# Antibody Fv design against a DUF3343 domain-containing protein

The target is a DUF3343 domain-containing protein from Oscillospiraceae.

Target sequence: MNTTAVSMPSVTLAIKAKRMFNEQGFTCTVKRAANVSENGCTHMIVVNGAPEIVIAFLDKYNIAYGKLLGGAMPQ

Starting Fv, with heavy chain (HC) and light chain (LC) each numbered sequentially: VH: QVQLVQSGAEVKKPGASVKVSCKASGYTFTQYTMHWVRQAPGQGLEWMGETFPKSGRATYNEKFKGKATMTRDTSTSTAYMELSSLRSEDTAVYYCTIMKFEQLYLHYWGQGTLVTVSS VL: DIVMTQTPLSLSVTPGQPASISCRSSQSLLVSNGLILLEWYLQKPGQSPKLLIYKASNRASGVPDRFSGSGSGTGFTLKISRVEAEDVGVYYCFQSYQLPETFGGGTKLEIK

Predicted starting complex, target first:
Amino acid sequence: MNTTAVSMPSVTLAIKAKRMFNEQGFTCTVKRAANVSENGCTHMIVVNGAPEIVIAFLDKYNIAYGKLLGGAMPQ
Amino acid sequence: QVQLVQSGAEVKKPGASVKVSCKASGYTFTQYTMHWVRQAPGQGLEWMGETFPKSGRATYNEKFKGKATMTRDTSTSTAYMELSSLRSEDTAVYYCTIMKFEQLYLHYWGQGTLVTVSS
Amino acid sequence: DIVMTQTPLSLSVTPGQPASISCRSSQSLLVSNGLILLEWYLQKPGQSPKLLIYKASNRASGVPDRFSGSGSGTGFTLKISRVEAEDVGVYYCFQSYQLPETFGGGTKLEIK
Repeated sequence: MNTTAVSMPSVTLAIKAKRMFNEQGFTCTVKRAANVSENGCTHMIVVNGAPEIVIAFLDKYNIAYGKLLGGAMPQ
Repeated sequence: QVQLVQSGAEVKKPGASVKVSCKASGYTFTQYTMHWVRQAPGQGLEWMGETFPKSGRATYNEKFKGKATMTRDTSTSTAYMELSSLRSEDTAVYYCTIMKFEQLYLHYWGQGTLVTVSS
Repeated sequence: DIVMTQTPLSLSVTPGQPASISCRSSQSLLVSNGLILLEWYLQKPGQSPKLLIYKASNRASGVPDRFSGSGSGTGFTLKISRVEAEDVGVYYCFQSYQLPETFGGGTKLEIK
């Protein structure tokens, strides 16, 4: 039950991340961010993976992100 | 039970091409990234690139863009790497190896395929 | 590209004695949430490489407990507490954190 939410600076970056995670066998969805004012991020991704793995893949494939959102976002 | 079985050694002339195969068994082919690693004679290991078997998309080390083309056939669980415009410096053993996406390390390796380029 | 620098290039060890191999990365391999993406591989003569250590310090399945890995950030060490004849080969460190993924230059271990 590891679900990780990460804020994204744009829908374009969120969609890029979604494609990359889906290729790796993750389930990744793009959602509009509930609060845009923090870091200027307008979107987020929700990934069924451990936080450290999700961040490692974003870093590896050079996909810019905002921050981990506090705690896992249960679905 | 995971096995990666590569095609046999090849001897080629400069300017030719070669296609190395890597047949996978014992796991779900689309759940692991396929990686290719080369080792020139007497030299160390060098990462060439990866293929995502689900989509067929490849990511290359810049050094090998234009030289290597990495593909796969999910119906036969086989990955391929084609080297074009062969030169003597392309003489090496080429390994396929796999990375389970949640593990982030190269766990199982093929036996290697020697490609010799000589005039 | 992250450059991985191994020392020494080779070492010759009397059976039963310890061995230590160093690896330095040109950038930190620490992911922001505590994950370290550094592996050690052994290539025995005439064989494919085999995983020894992953995430800097975890032994792969079937690897004897005389092998241990340590380090963080940019400096890493592989130790063999008591070298045996079957440990002969070339040891490589490897980073899987950034593309292109990169190996160290290798350290050849021989029995004296």

All structures and binding effects described here come from computed models of the complex and their scoring, not from measurement.

## LC Leu37 to His

Mutating LC Leu37 to His, in CDR-L1, is predicted to impair binding severely. The leucine only grazes target Ala56, yet with histidine the complex cannot be modelled reliably. So slight a contact does not explain the loss; the leucine may instead support the surrounding loops.

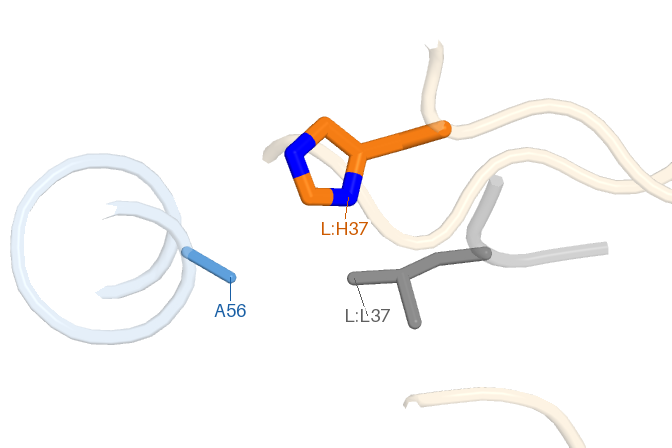
LC Leu37 to His beside target Ala56, with the old side chain in gray, the new one in orange and the target in blue. Here and below, any dashes link polar atoms that lie close in one sampled model; the description keeps to bonds found in a majority of the models.

## HC Phe101 to Trp and LC Leu99 to Gly

The variant combining HC Phe101 to Trp with LC Leu99 to Gly scores far below the starting design. HC Phe101, in CDR-H3, lies against target Gln24, Gly25 and Phe26, while LC Leu99, in CDR-L3, covers target Lys60 and Tyr61. No dependable binding mode emerges after the mutations. The larger ring could crowd its site, and glycine removes a packing side chain, but their effects cannot be separated.

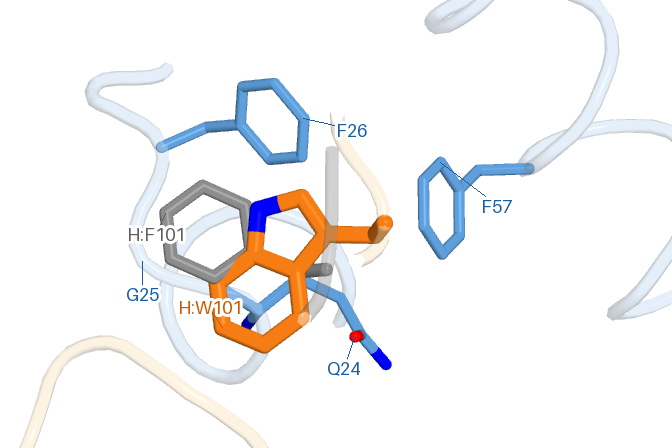
HC Phe101 to Trp, with target Gln24, Gly25, Phe26 and Phe57.

## LC Val31 to Ala and LC Ser96 to Ala

With LC Val31 to Ala and LC Ser96 to Ala, predicted binding is greatly reduced. The CDR-L1 valine rests on target Ile55 and Ala56, and the serine's backbone hydrogen-bonds to target Lys60. The variant's placement on the target is uncertain. Lost hydrophobic contact is plausible, although alanine at LC 96 might also alter CDR-L3.

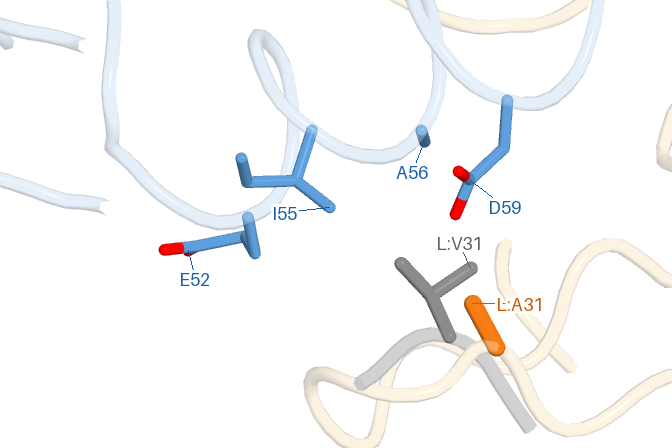
LC Val31 to Ala, with target Glu52, Ile55, Ala56 and Asp59.

## LC Tyr97 to Asp

The LC Tyr97 to Asp variant is expected to be a much weaker binder. This CDR-L3 tyrosine both packs against target Asp59 and hydrogen-bonds to it. Aspartate yields no credible complex, probably because it replaces that pairing with two neighbouring negative charges.

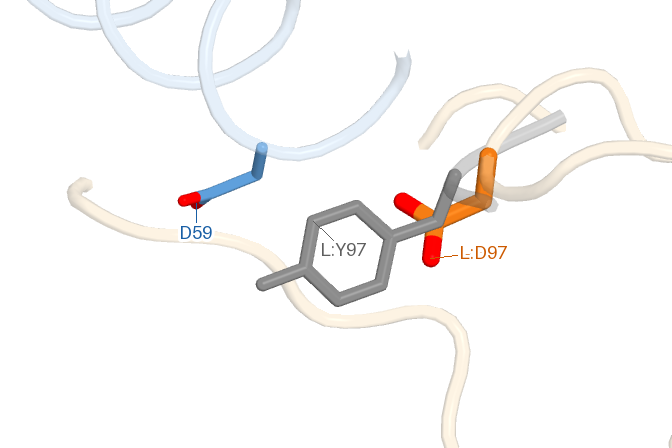
LC Tyr97 to Asp near target Asp59.

## LC Tyr97 to Arg

LC Tyr97 to Arg is predicted to improve binding, and the variant becomes the running best. Arginine keeps the packing against target Asp59 and exchanges the hydrogen bond for a salt bridge. Charge complementarity appears to outweigh the accompanying loss of the backbone hydrogen bond from LC Ser96 to target Lys60.

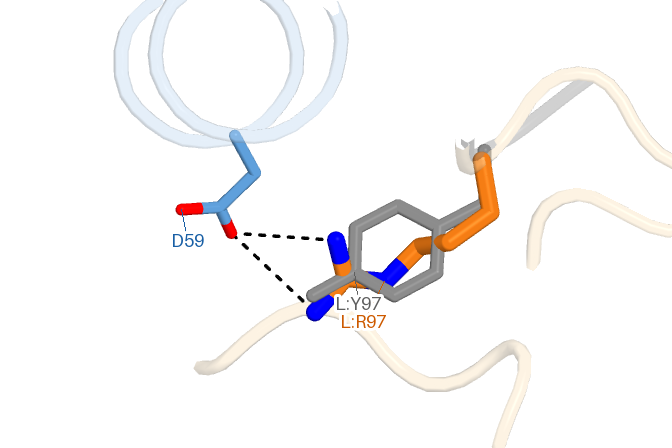
LC Tyr97 to Arg near target Asp59.

## HC Leu104 to Ile and LC Val31 to Met

Together, HC Leu104 to Ile and LC Val31 to Met score far below the running best. The CDR-H3 leucine contacts target Phe57, and the valine contacts target Ile55 and Ala56. The variant cannot be placed with confidence. Both replacements remain hydrophobic, which suggests that shape matters at one or both sites.

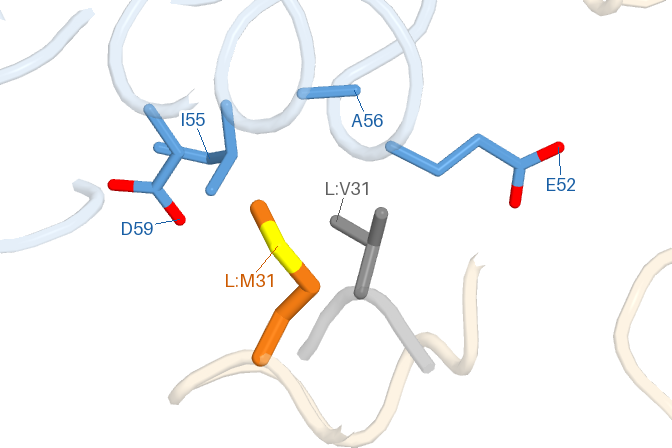
LC Val31 to Met, with target Glu52, Ile55, Ala56 and Asp59.

## LC Arg97 to Gln

The LC Arg97 to Gln variant is inferior by the score. Neutral glutamine gives up the salt bridge and packing with target Asp59, and merely brushes target Lys60. LC Ser96 regains its backbone hydrogen bond to that lysine, but LC Val31 loses contact with target Ile55. Polarity alone seems insufficient if the side chain does not engage the aspartate.

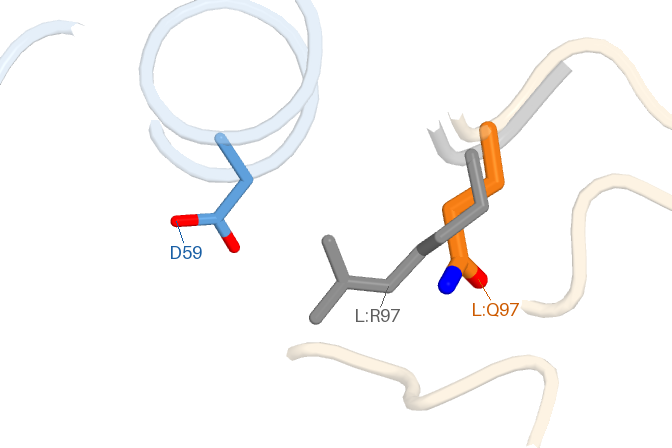
LC Arg97 to Gln near target Asp59.

## HC Phe101 to Gln and LC Ser96 to Pro

Predicted binding is improved by the pair HC Phe101 to Gln and LC Ser96 to Pro, and both are carried forward. Glutamine retains packing on target Gln24 and Phe26, trades contact with target Gly25 for Phe57, and hydrogen-bonds to the backbone of target Gln24. Proline restores the backbone hydrogen bond to target Lys60, perhaps by stiffening CDR-L3.

Some packing is lost: HC Glu102 on target Phe26, LC Asn33 on target Glu52 and LC Arg97 on target Asp59. Neither mutation is tested alone, so the gain belongs to the pair.

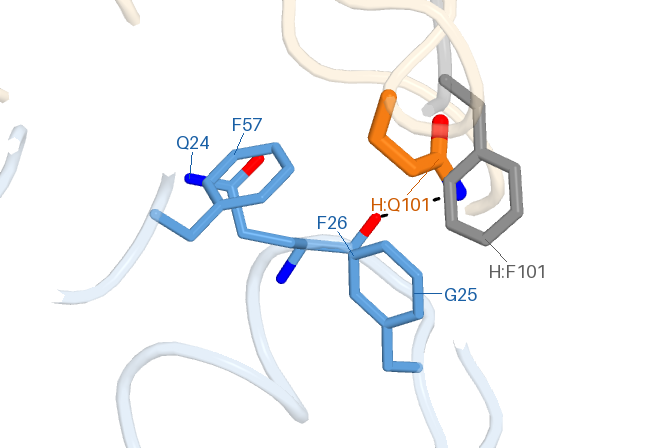
HC Phe101 to Gln, with target Gln24, Gly25, Phe26 and Phe57.

## LC Ser32 to Leu

LC Ser32 to Leu scores above the running best and replaces it. The CDR-L1 serine hardly reaches target Glu52, whereas leucine packs against both Glu52 and Ile55 on the target helix. Neighbouring LC Asn33 now packs on and hydrogen-bonds to target Glu52, and HC Glu102 returns to target Phe26. The larger nonpolar side chain probably covers surface that serine leaves exposed.

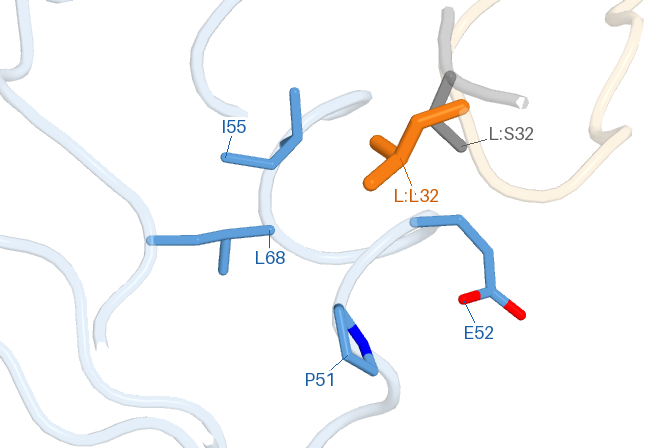
LC Ser32 to Leu, with target Pro51, Glu52, Ile55 and Leu68.

## LC Leu35 to Ile

After LC Leu35 to Ile, predicted binding is essentially unchanged, and leucine is retained. Either isomer packs on target Glu52 from CDR-L1. New contacts form between HC Thr33 and target Gln24, HC Leu104 and target Ile53, and LC Leu32 and target Pro51. These seem to be offset as LC Asn33 leaves target Glu52 and HC Glu102 leaves target Phe26.

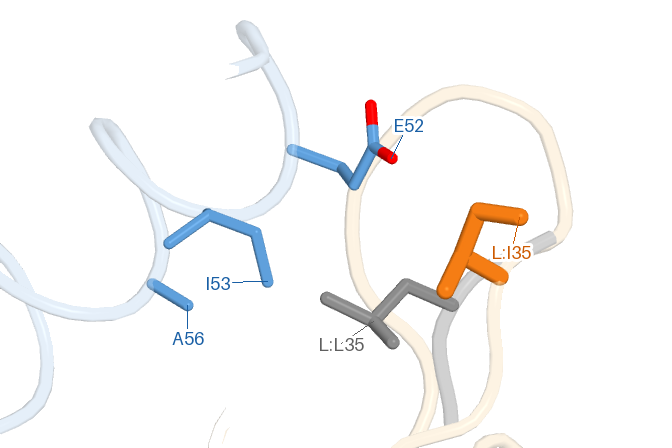
LC Leu35 to Ile, with target Glu52, Ile53 and Ala56.

## HC Phe52 to Ala

HC Phe52 to Ala scores about level with the running best and is not adopted. The CDR-H2 phenylalanine spans target Glu23 and Tyr61, while alanine reaches only Glu23. Rearrangement may compensate: HC Glu50 forms a salt bridge with target Lys60, HC Pro53 meets target Gln24, and HC Lys54 makes a backbone-to-backbone hydrogen bond with target Glu23. Against this, hydrogen bonds from HC Ser55 to target Glu23 and LC Pro96 to target Lys60 disappear, as does HC Glu102 packing on target Phe26.

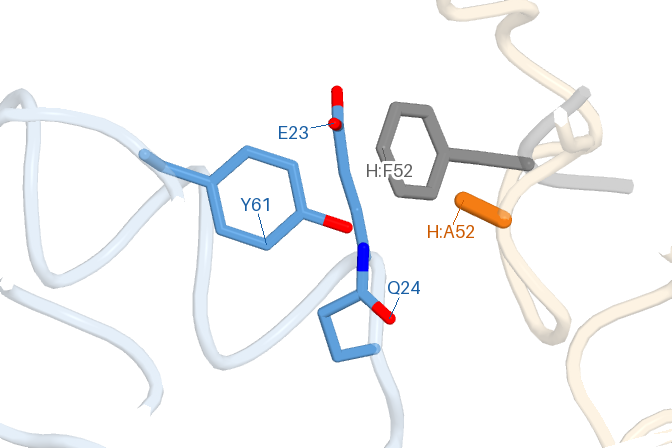
HC Phe52 to Ala, with target Glu23, Gln24 and Tyr61.

## LC Leu32 to Ile

LC Leu32 to Ile leaves predicted binding about the same, so the running best stands. Isoleucine covers target Glu52 and Ile55 as leucine does, and the loss of HC Glu102 packing on target Phe26 has little apparent cost. The site seems to reward aliphatic bulk with either branching pattern.

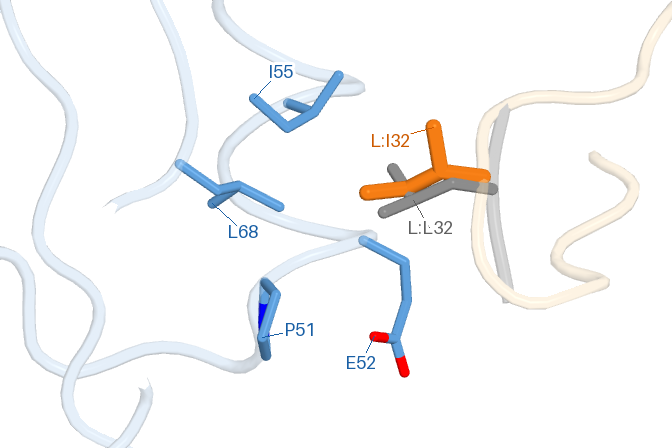
LC Leu32 to Ile, with target Pro51, Glu52, Ile55 and Leu68.

## HC Leu104 to Ile and LC Arg97 to Ile

A variant carrying HC Leu104 to Ile and LC Arg97 to Ile is expected to be a weaker binder. HC Ile104 keeps target Phe57 and adds target Ile53. LC Ile97, however, loses the salt bridge and packing with target Asp59 and only skims target Lys60, while HC Glu102 loses target Phe26. The resemblance to the LC Gln97 variant points to position 97, although the HC mutation may contribute.

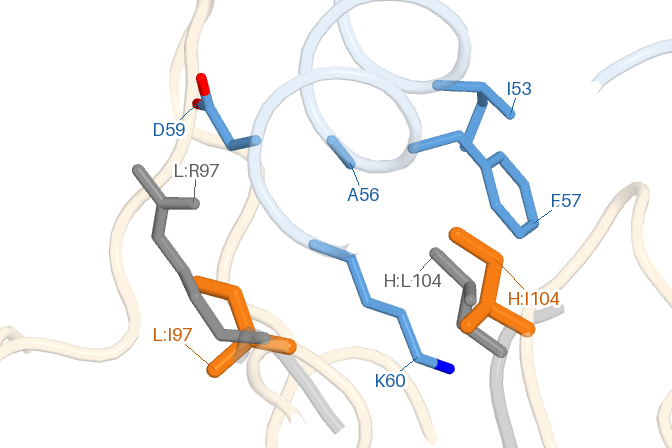
HC Leu104 to Ile and LC Arg97 to Ile, with target Ile53, Ala56, Phe57, Asp59 and Lys60.

## HC Phe52 to Ile

HC Phe52 to Ile is predicted to impair binding. Like alanine, isoleucine touches target Glu23 but not Tyr61, HC Glu50 gains a salt bridge to target Lys60, and LC Pro96 loses its hydrogen bond to that lysine. Here LC Glu101 also stops packing on target Lys60, and the new HC Pro53 and Lys54 contacts are absent. Because alanine is tolerated, losing the ring is not a sufficient explanation; the branched side chain may hinder the compensating adjustment.

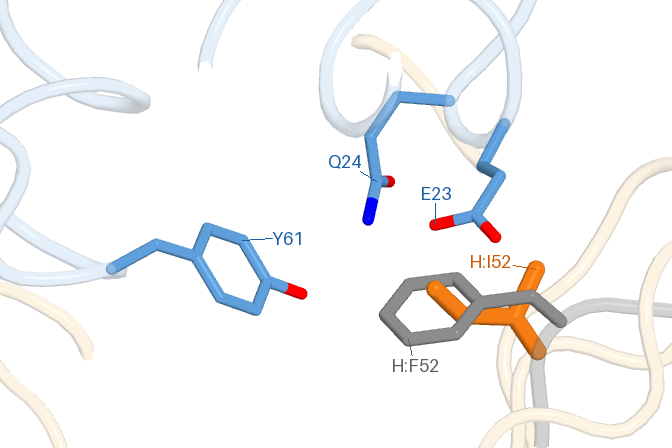
HC Phe52 to Ile, with target Glu23, Gln24 and Tyr61.

## HC Arg57 to Phe

Predicted binding is reduced when HC Arg57 is mutated to Phe. This CDR-H2 arginine forms a salt bridge with target Glu23, despite lying close to the positive target Arg19. Phenylalanine makes no persistent contact with the target, so the salt bridge appears to be worth more than any relief from repulsion.

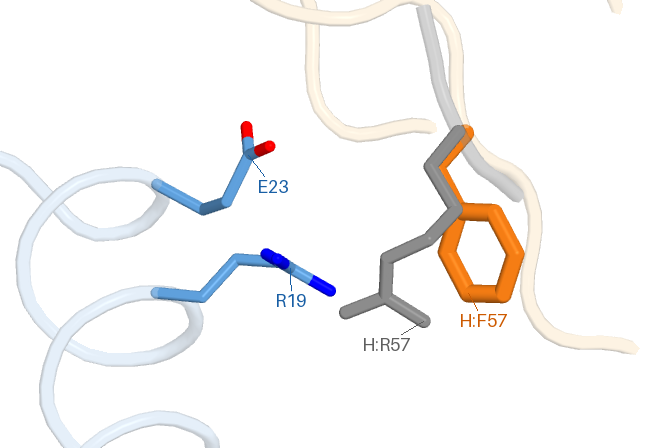
HC Arg57 to Phe, with target Arg19 and Glu23.

## LC Arg97 to Glu

The LC Arg97 to Glu variant is far inferior by the score. A carboxylate now sits close to target Asp59, in place of the salt bridge and packing. As with aspartate at this position, charge repulsion is the likely cause.

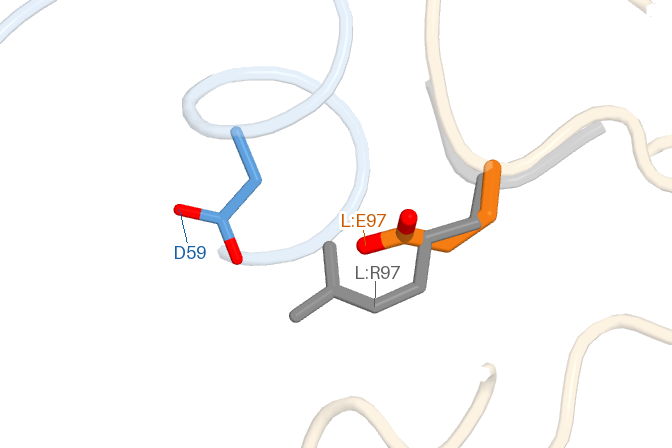
LC Arg97 to Glu near target Asp59.

## LC Arg97 to Tyr

Reverting LC Arg97 to Tyr scores on a par with the running best, and arginine is kept. Tyrosine hydrogen-bonds to target Asp59 and packs on both target Asp59 and Ala56. The added packing may explain why arginine's earlier advantage vanishes in this background. Engaging the aspartate evidently does not require a positive charge.

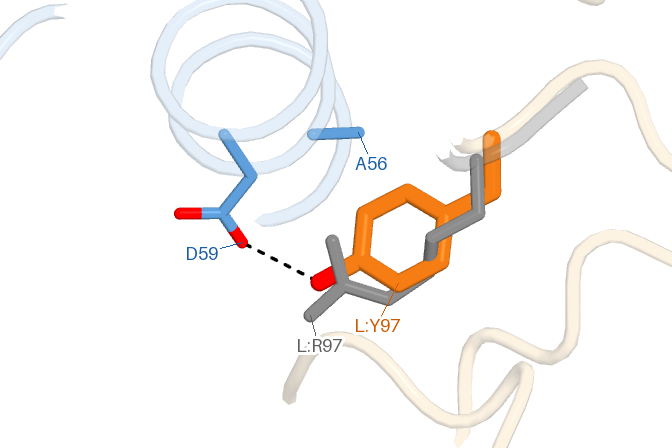
LC Arg97 to Tyr, with target Ala56 and Asp59.

## The resulting design and the target's preferences

The best design overall carries HC Phe101 to Gln, LC Ser32 to Leu, LC Ser96 to Pro and LC Tyr97 to Arg. It scores far above the starting design, and its interface is predicted with confidence.

Final sequence: VH: QVQLVQSGAEVKKPGASVKVSCKASGYTFTQYTMHWVRQAPGQGLEWMGETFPKSGRATYNEKFKGKATMTRDTSTSTAYMELSSLRSEDTAVYYCTIMKQEQLYLHYWGQGTLVTVSS VL: DIVMTQTPLSLSVTPGQPASISCRSSQSLLVLNGLILLEWYLQKPGQSPKLLIYKASNRASGVPDRFSGSGSGTGFTLKISRVEAEDVGVYYCFQPRQLPETFGGGTKLEIK

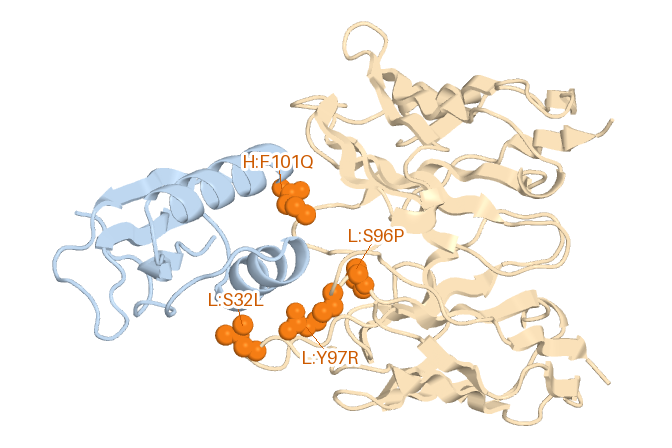
The final complex, with the target in pale blue, the binder in pale orange and side chains that differ from the start as orange spheres.

The predictions favor complementary partners for two acidic target residues. Target Asp59 is best served by arginine or tyrosine at LC 97, and target Glu23 by arginine at HC 57. Along the target helix bearing Glu52, Ile55 and Ala56, they favor aliphatic packing from CDR-L1: leucine or isoleucine at LC 32 and 35, with valine retained at LC 31.

Glutamine at HC 101, against target Gln24, Phe26 and Phe57, and proline at LC 96, whose backbone bonds to target Lys60, are supported as a pair. HC Leu104 also covers target Phe57, while HC Glu50, LC Leu99 and LC Glu101 hold the target's Lys60 and Tyr61 region, though none is tested alone. HC 52 accepts phenylalanine or alanine.

The predictions argue most strongly against an acidic residue at LC 97 and histidine in place of LC Leu37. They also disfavor glutamine at LC 97, isoleucine at HC 52 and phenylalanine at HC 57. Changing LC Val31, removing the LC Leu99 side chain or enlarging HC 101 calls for caution, although the evidence comes only from paired mutations.